Side-chain edits in a minibinder designed against the toxin RatA

The target was the bacterial ribosome association toxin RatA, modelled from a sequence that may represent a single domain of the protein. Its binding site was largely hydrophobic. One side comprised strand residues and a loop tyrosine, and the other a loop and the helical stretch after it, which presented several aliphatic side chains and a lysine.

Target sequence: MPFVKETVYINAPPEKVYDVIADVENFWRFSNLIKSITASGAATYHWIVNVYGIELEWEAKVVENIKPTRFAWESISGVENSGAYILESTKDGTNVIFSMEYHLPNLILEKLAQVVTGGFMEKVASEILANVKKELEVS

Starting sequence of the 67-residue binder: DDRFAGFAPDQQTVLREYERVLRDARRNGEDVISAAFRFLDRAVKTTDVNFDDDLTDELVEVAAELA

The two are predicted to dock like this:
């Protein structure tokens, strides 16, 4: 099962970091791969993401929403994925730990992604975290 | 000298068309990995070909070589 874990340090209070992360419908701004995120039910969001020209869709339900320390989701339909943001307060900011388990639509695409992309999901996760950091530190 | 000769006939058909599509993408300056993703997603959905481990490994190797 593919798994990604990335961390970033953000020079901002964890409450502000959490508010950005938990604002799910606006999270698309942190990656051009995310085409849309639309609220579709109680704590449930419909995601459309494009990876290498393949459109991936899923419904994600927020299963932990413990401000300002833990935000977690599980897919309930479509592409299987689950993950969490863990926020650890420091004297001057916040350590953000992102983790996710995921499946692509079939095993061939998973293997292709792992072998030929050199850690594609790690790069995407790192870029998202860097963009979140940039937004919070510029303000 | 035919790298695909050991595969079943329907698997060889997929491999040859896949390689052709990827070589065309590279020739045209297109993203070879994206071409591979699109081809394989369609092939799995639209054919009865057995994508066993040997075929899967060969498809990935072809993409790695051409990318």
């Amino acid at each position: 099962m593919p798994f990604v874990k990335e961390t970033v340090y953000i020079n901002a209070p964890p409450e502000k970091v959490y508010d950005v992360i938990a604002d799910v419908e606006n999270f698309w701004r942190f990656s051009n791969l995310i085409k849309s995120i639309t609220a579709s039910g109680a704590a449930t969001y419909h995601w459309i993401v494009n990876v290498y020209g393949i459109e991936l869709e899923w419904e994600a339900k927020v299963v932990e929403n413990i401000k300002p320390t833990r935000f977690a989701w599980e897919s309930i339909s479509g592409v299987e994925n689950s993950g969490a943001y863990i926020l650890e307060s420091t004297k001057d900011g916040t350590n953000v730990i992102f983790s996710m388990e995921y499946h692509l639509p079939n095993l061939i695409l998973e293997k292709l992604a792992q072998v030929v992309t050199g850690g594609f999901m790690e790069k995407v996760a790192s870029e998202i975290l860097a963009n979140v950091k940039k937004e919070l530190e510029v303000s | 000298d035919d790298r695909f000769a050991g595969f079943a006939p329907d698997q060889q058909t997929v491999l040859r068309e896949y390689e052709r599509v990827l070589r065309d993408a590279r020739r045209n300056g297109e993203d070879v990995i994206s071409a591979a993703f699109r081809f394989l997603d369609r092939a799995v959905k639209t054919t009865d070909v057995n994508f066993d481990d040997d075929l899967t490994d060969e498809l990935v190797e072809v993409a790695a070589e051409l990318a």

The starting binder met this site mainly through its second and third helices. On helix 2, I33 and S34 lay against target Y52, while F37 reached across target Y52, I54, L109, L112 and A113. Further along, binder L40, D41 and V44 met the region around target N106, I108 and L109, with D41 also touching I54. Binder F51, in a loop, and T56, on helix 3, both rested on target I108, and binder D57 and V60 lay beside target K111.

All structures and changes in binding described here were computed, and none was measured. Each candidate was made from, and compared with, the best design to that point, termed the template.

1. The I33V edit improved predicted binding relative to the template. On binder helix 2, isoleucine had rested against target Y52 and V116, and valine kept both contacts with one carbon fewer. A smaller branched hydrophobe may have fitted this edge of the site more comfortably, although the unchanged contacts did not establish a reason. The candidate became the template.

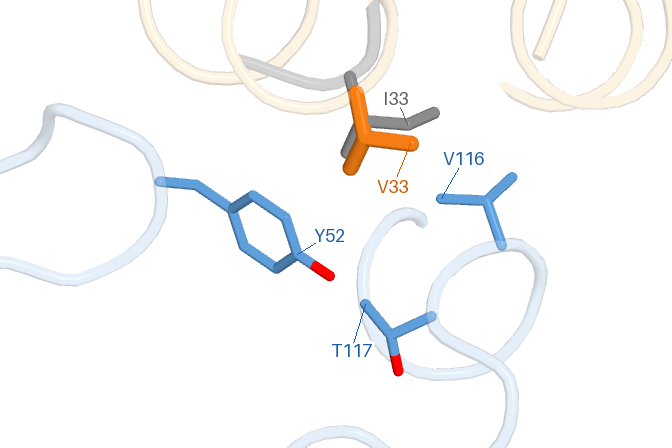
The I33V edit beside target Y52, V116 and T117, with the old side chain in gray, the new one in orange and target residues in blue. Each close-up shows one of several predicted models, with close polar atoms joined by dashes; the discussion ignores those that don't recur across predictions.

2. For E19R, the computed verdict was no appreciable difference. Neither glutamate nor arginine at this helix 1 position made a lasting contact with the target, which probably explained why reversing the charge mattered so little. Elsewhere, the salt bridge between binder D57 and target K111 disappeared without evident cost. The template was retained.

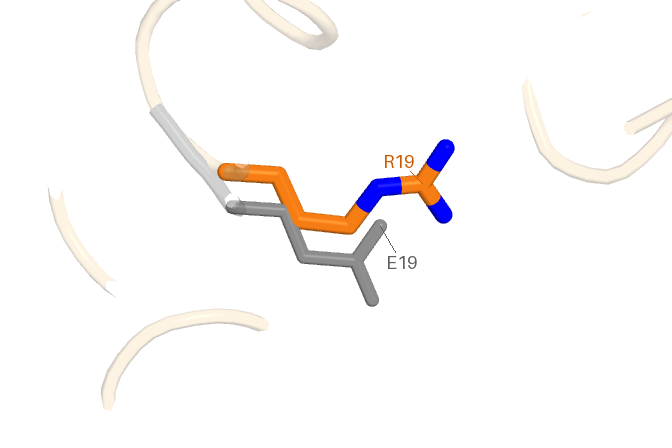
The E19R edit, with no target residue near enough to be drawn.

3. With Y18Q + D41L, predicted binding deteriorated sharply. Binder Y18, on helix 1, had only grazed target L112, whereas D41, on helix 2, had lain against target I54 and L109. The candidate could not be placed on the target with confidence, so its new contacts were unknown. Leucine might seem a natural partner for two aliphatic residues, but its effect could not be separated from the loss of the tyrosine ring. Neither edit was kept.

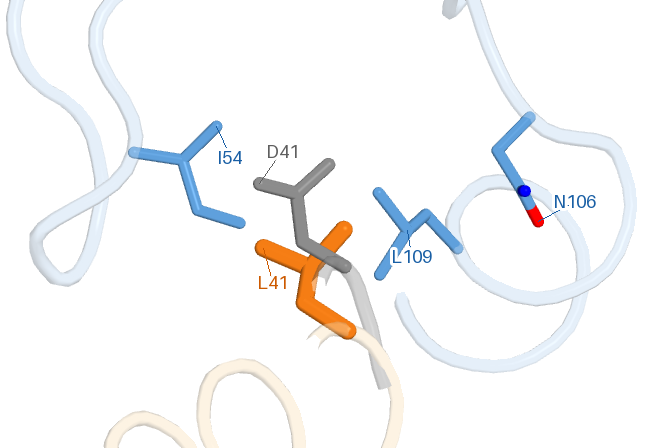
The D41L edit with target I54, N106 and L109.

4. In silico, the affinity of the D41E candidate fell far below that of the template. Glutamate kept the contact with target I54 but lost the one with L109, and a new hydrogen bond from binder S34 to the backbone of target Y52 did not compensate. Since the charge was unchanged, the likely fault was geometric, with the longer side chain holding its carboxylate in a less suitable place beside a nonpolar surface. The edit was discarded.

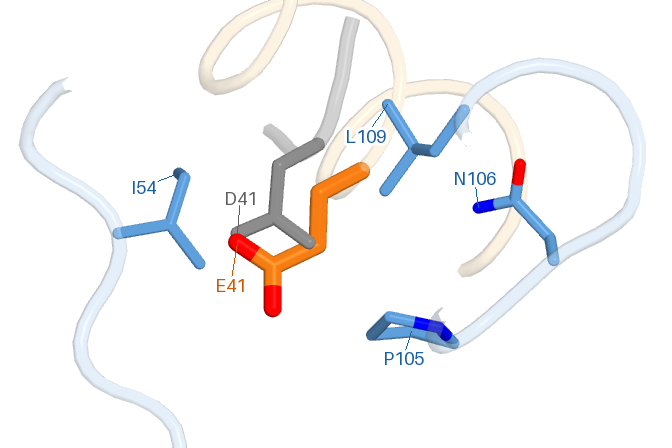
The D41E edit with target I54, P105, N106 and L109.

5. The D41H edit strengthened predicted binding. Histidine preserved both of the aspartate's contacts, with target I54 and L109, and added one with P105 in the target loop. Its flat, mostly uncharged ring plausibly covered this nonpolar patch better than either acid. Hydrophobicity alone was a doubtful explanation, given the earlier leucine-containing candidate, although that had carried a second edit. H41 joined V33 in the template.

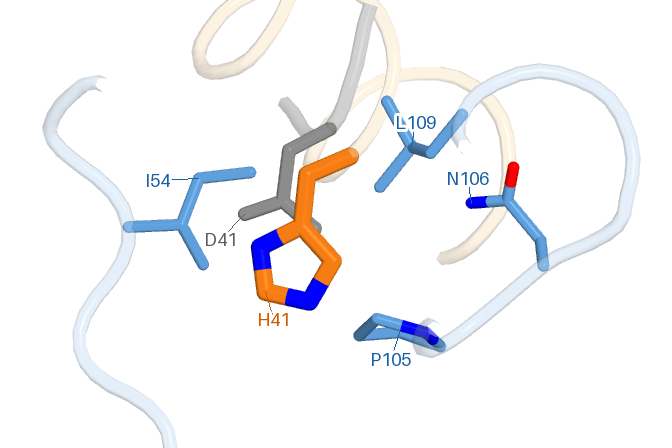
The D41H edit with target I54, P105, N106 and L109.

6. P9K was judged by the calculation to make essentially no difference. Position 9 lay on binder helix 1, and neither proline nor lysine engaged the target consistently. Exchanging a rigid residue for a flexible, charged one was apparently tolerated this far from the interface, but it gave no reason to replace the template.

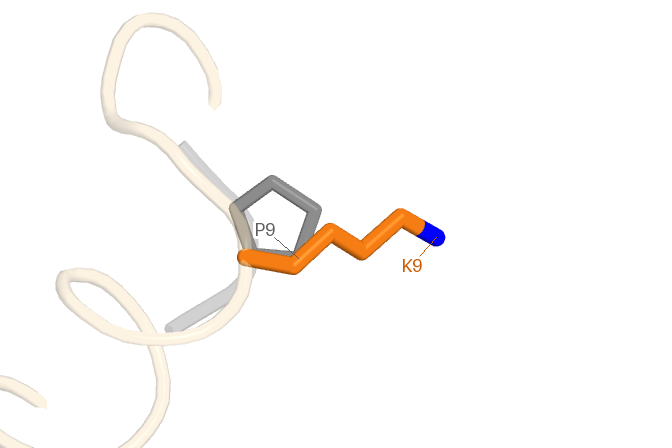
The P9K edit, with no target residue within drawing range.

7. The result for R38Y + F51I was a large decline in predicted binding. On binder helix 2, tyrosine merely brushed target Y52, G53 and I54, as arginine had done. In the binder loop, phenylalanine had sat firmly against target I108, whereas the shorter isoleucine scarcely reached it. That weakened hydrophobic contact was a plausible cause, but the paired edits prevented a firm attribution. Both were dropped.

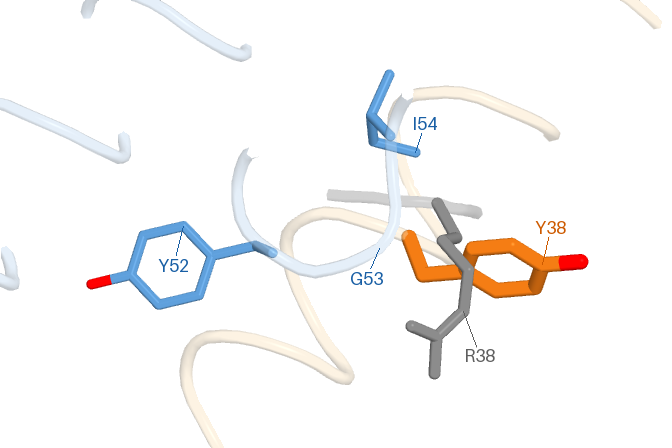
The R38Y edit with target Y52, G53 and I54.

8. The modelled affinity of D1S + L40A rose above that of the template. Position 1, at the binder's N-terminus, had no stable target contact as either residue. On helix 2, alanine still met target I108, as leucine had, but the surrounding contacts shifted. Binder R38 now lay against target I54 and binder L59 against I108, while binder V33 lost target V116 and binder V60 lost L112. Removing bulk at position 40 may have allowed the helices to settle differently around I108, although neither edit was tested alone. Both were carried into the template.

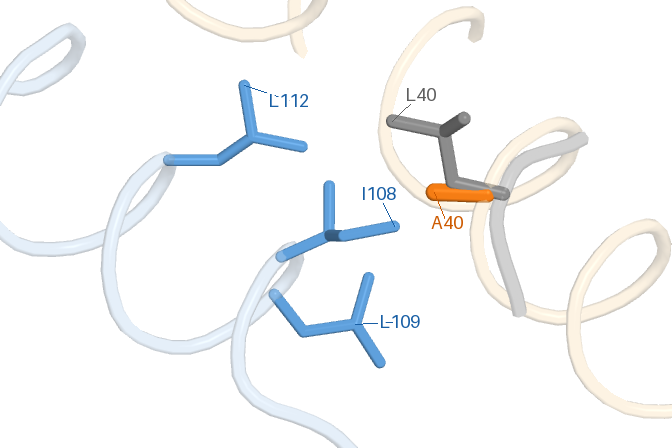
The L40A edit with target I108, L109 and L112.

9. D31A + A63R greatly reduced predicted binding. Binder D31, in the loop before helix 2, had lightly touched target Y52, and A63, on helix 3, had been just within reach of target L112 and V116. No reliable bound arrangement emerged for the candidate. A long, charged arginine may have been hard to accommodate beside those hydrophobic residues, or the aspartate may have helped to stabilise the start of helix 2. The template was left unchanged.

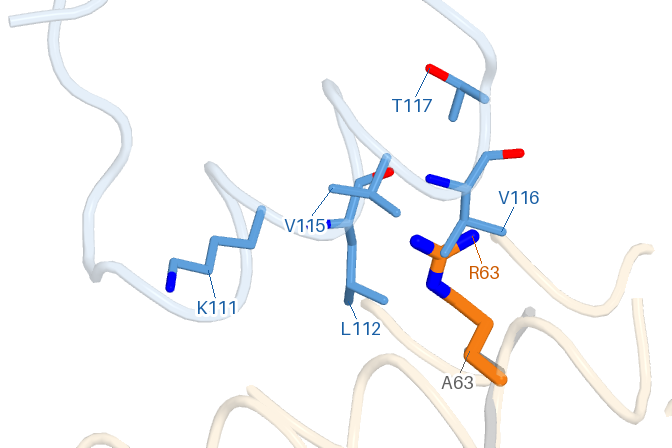
The A63R edit, with the candidate laid onto the template's pose, beside target K111, L112, V115, V116 and T117.

10. For Y18K, the prediction was weaker binding. Tyrosine on binder helix 1 had made only glancing contact with target L112, and lysine was similarly marginal against I108 and L112. Binder L59 lost its contact with target I108, while binder T56 gained one with L107. Together with the earlier Y18Q-containing candidate, this suggested that the aromatic ring supported the arrangement of the interface despite touching little of the target. Y18 was retained.

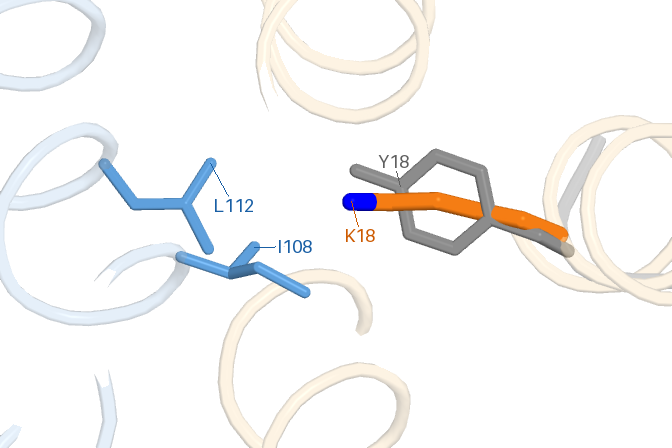
The Y18K edit with target I108 and L112.

11. Under F51M + L59I, predicted binding worsened. Both binder positions, one in the loop and one on helix 3, contacted target I108 before and after the edits, and binder T56 gained a contact with target K111. The contacts therefore did not explain the decline. Flexible methionine may have been a poorer partner than a rigid ring, consistent with the F51I-containing candidate, or β-branched isoleucine may have suited the helix less well than leucine. Neither edit was adopted.

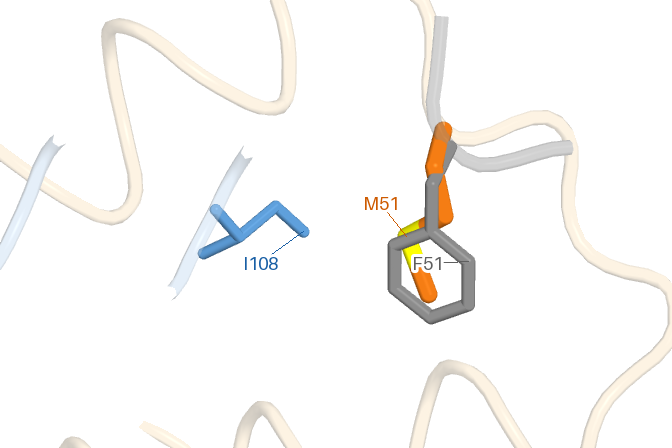
The F51M edit with target I108.

12. The computed affinity of V44Q dropped steeply relative to the template. Valine on binder helix 2 had rested against target N106, and glutamine kept that contact while adding a hydrogen bond to the same residue. The contacts alone thus gave no account of the loss. The longer polar side chain perhaps cost more in desolvation and lost flexibility than the bond returned. Valine remained in place.

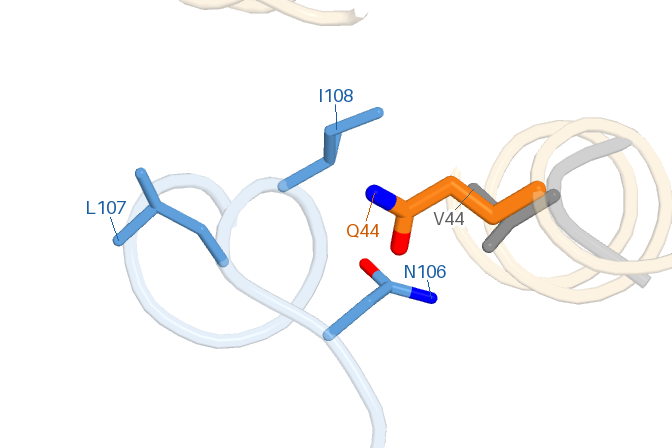
The V44Q edit with target N106, L107 and I108.

13. F37Y + A63W severely impaired predicted binding. Binder F37 had occupied the centre of the site, among target Y52, I54, L109, L112 and A113, while A63 had lain at the fringe of L112 and V116. The candidate's position on the target was too uncertain to assign contacts. A hydroxyl group in the hydrophobic pocket, a bulky indole in place of a methyl group, or both could have been responsible. The pair was rejected.

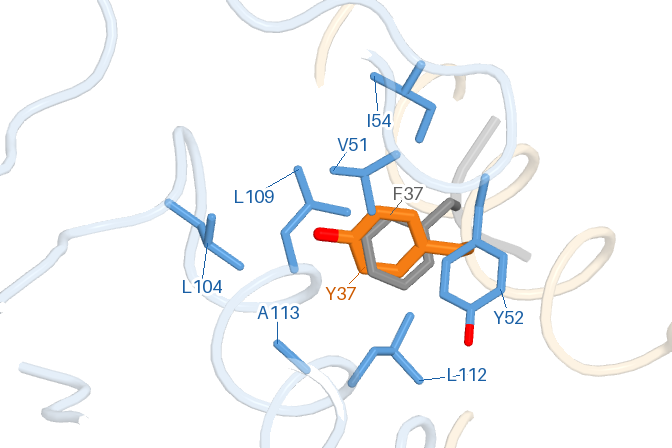
The F37Y edit with target V51, Y52, I54, L104, L109, L112 and A113.

14. F37M was assessed as far worse in predicted binding. Methionine still reached target Y52, L109 and L112 but lost I54 and A113. Binder R38 also lost target I54, although binder V60 regained L112. This single edit suggested that hydrophobicity was insufficient here, and that the breadth of the phenyl ring was needed to span the target's strand and helix. The template kept F37.

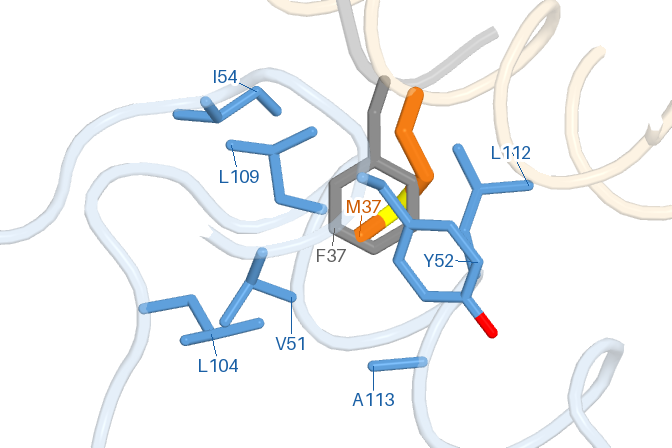
The F37M edit with target V51, Y52, I54, L104, L109, L112 and A113.

15. With F37H, expected binding fell heavily. The phenylalanine's contacts across the central pocket gave way to a model with no dependable binding position. Histidine was aromatic but smaller and more polar, and its nitrogens probably found few partners there. Across all three replacements, the pocket appeared to prefer a ring that was both broad and wholly nonpolar. The edit was not kept.

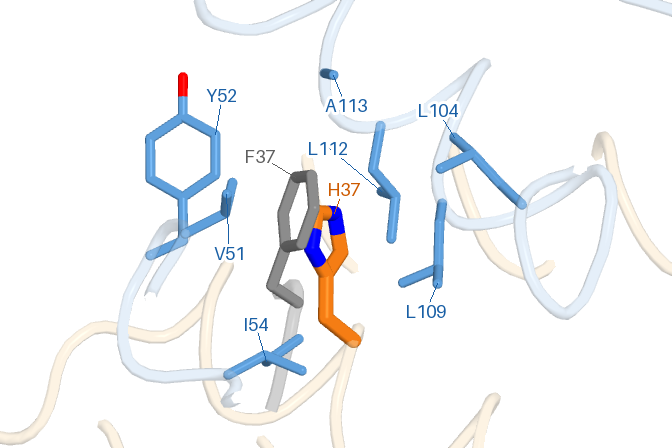
The F37H edit with target V51, Y52, I54, L104, L109, L112 and A113.

16. In silico, the affinity of D57E was on par with that of the template. Aspartate on binder helix 3 had formed a salt bridge with target K111, whereas glutamate made no persistent target contact. As with E19R, losing the bridge had no clear cost, perhaps because water competed effectively for the charged groups. The template stood.

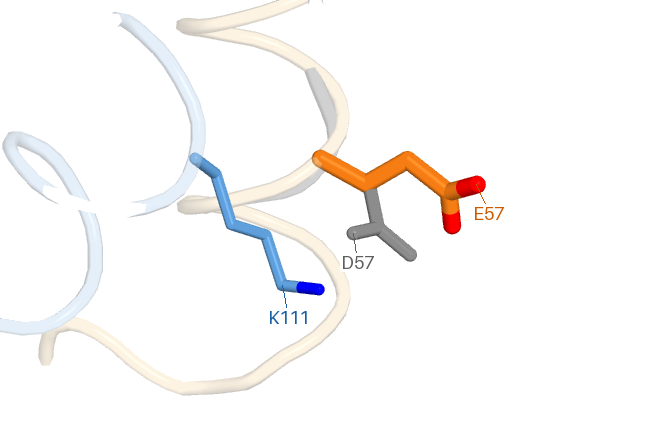
The D57E edit with target K111.

The best design overall was the eighth candidate, which combined D1S + I33V + L40A + D41H. Its predicted binding was far better than that of the starting design, and its interface was modelled with confidence.

Final sequence: SDRFAGFAPDQQTVLREYERVLRDARRNGEDVVSAAFRFAHRAVKTTDVNFDDDLTDELVEVAAELA

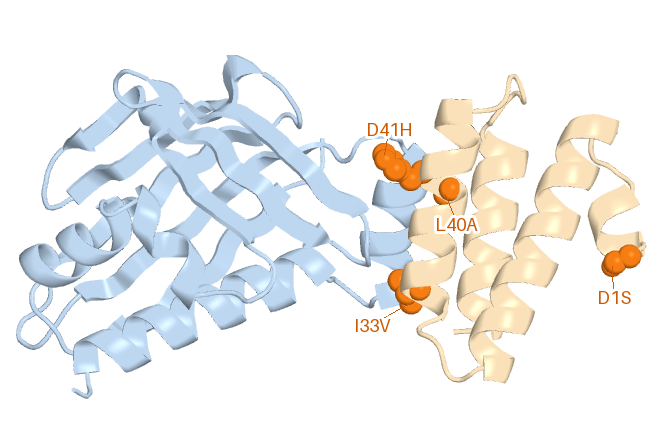
The final complex, with the target in pale blue, the binder in pale orange and the side chains differing from the start as orange spheres.

Taken together, the predictions favored a closely fitted hydrophobic interface carried by binder helix 2. Its centre was F37, whose phenyl ring spanned target Y52, I54, L109, L112 and A113. Around it, the preferred binder residues were valine at 33 against target Y52, histidine at 41 against I54, P105 and L109, and a compact valine at 44 against N106. Target I108 was best enclosed by binder A40, F51, T56 and L59, although the evidence for alanine, phenylalanine and leucine came from paired edits. Binder Y18 appeared worth keeping for indirect support.

The predictions argued against polar or flexible replacements at binder position 37, glutamate at 41, glutamine at 44 and lysine at 18. Less certainly, they also disfavored bulky residues at 63. The edits at positions 9 and 19 and the loss of the salt bridge to target K111 mattered little, and neither new hydrogen bond came with a predicted gain. What the models favored at this site was nonpolar fit, with side chains of suitable size and shape, above additional polar contacts.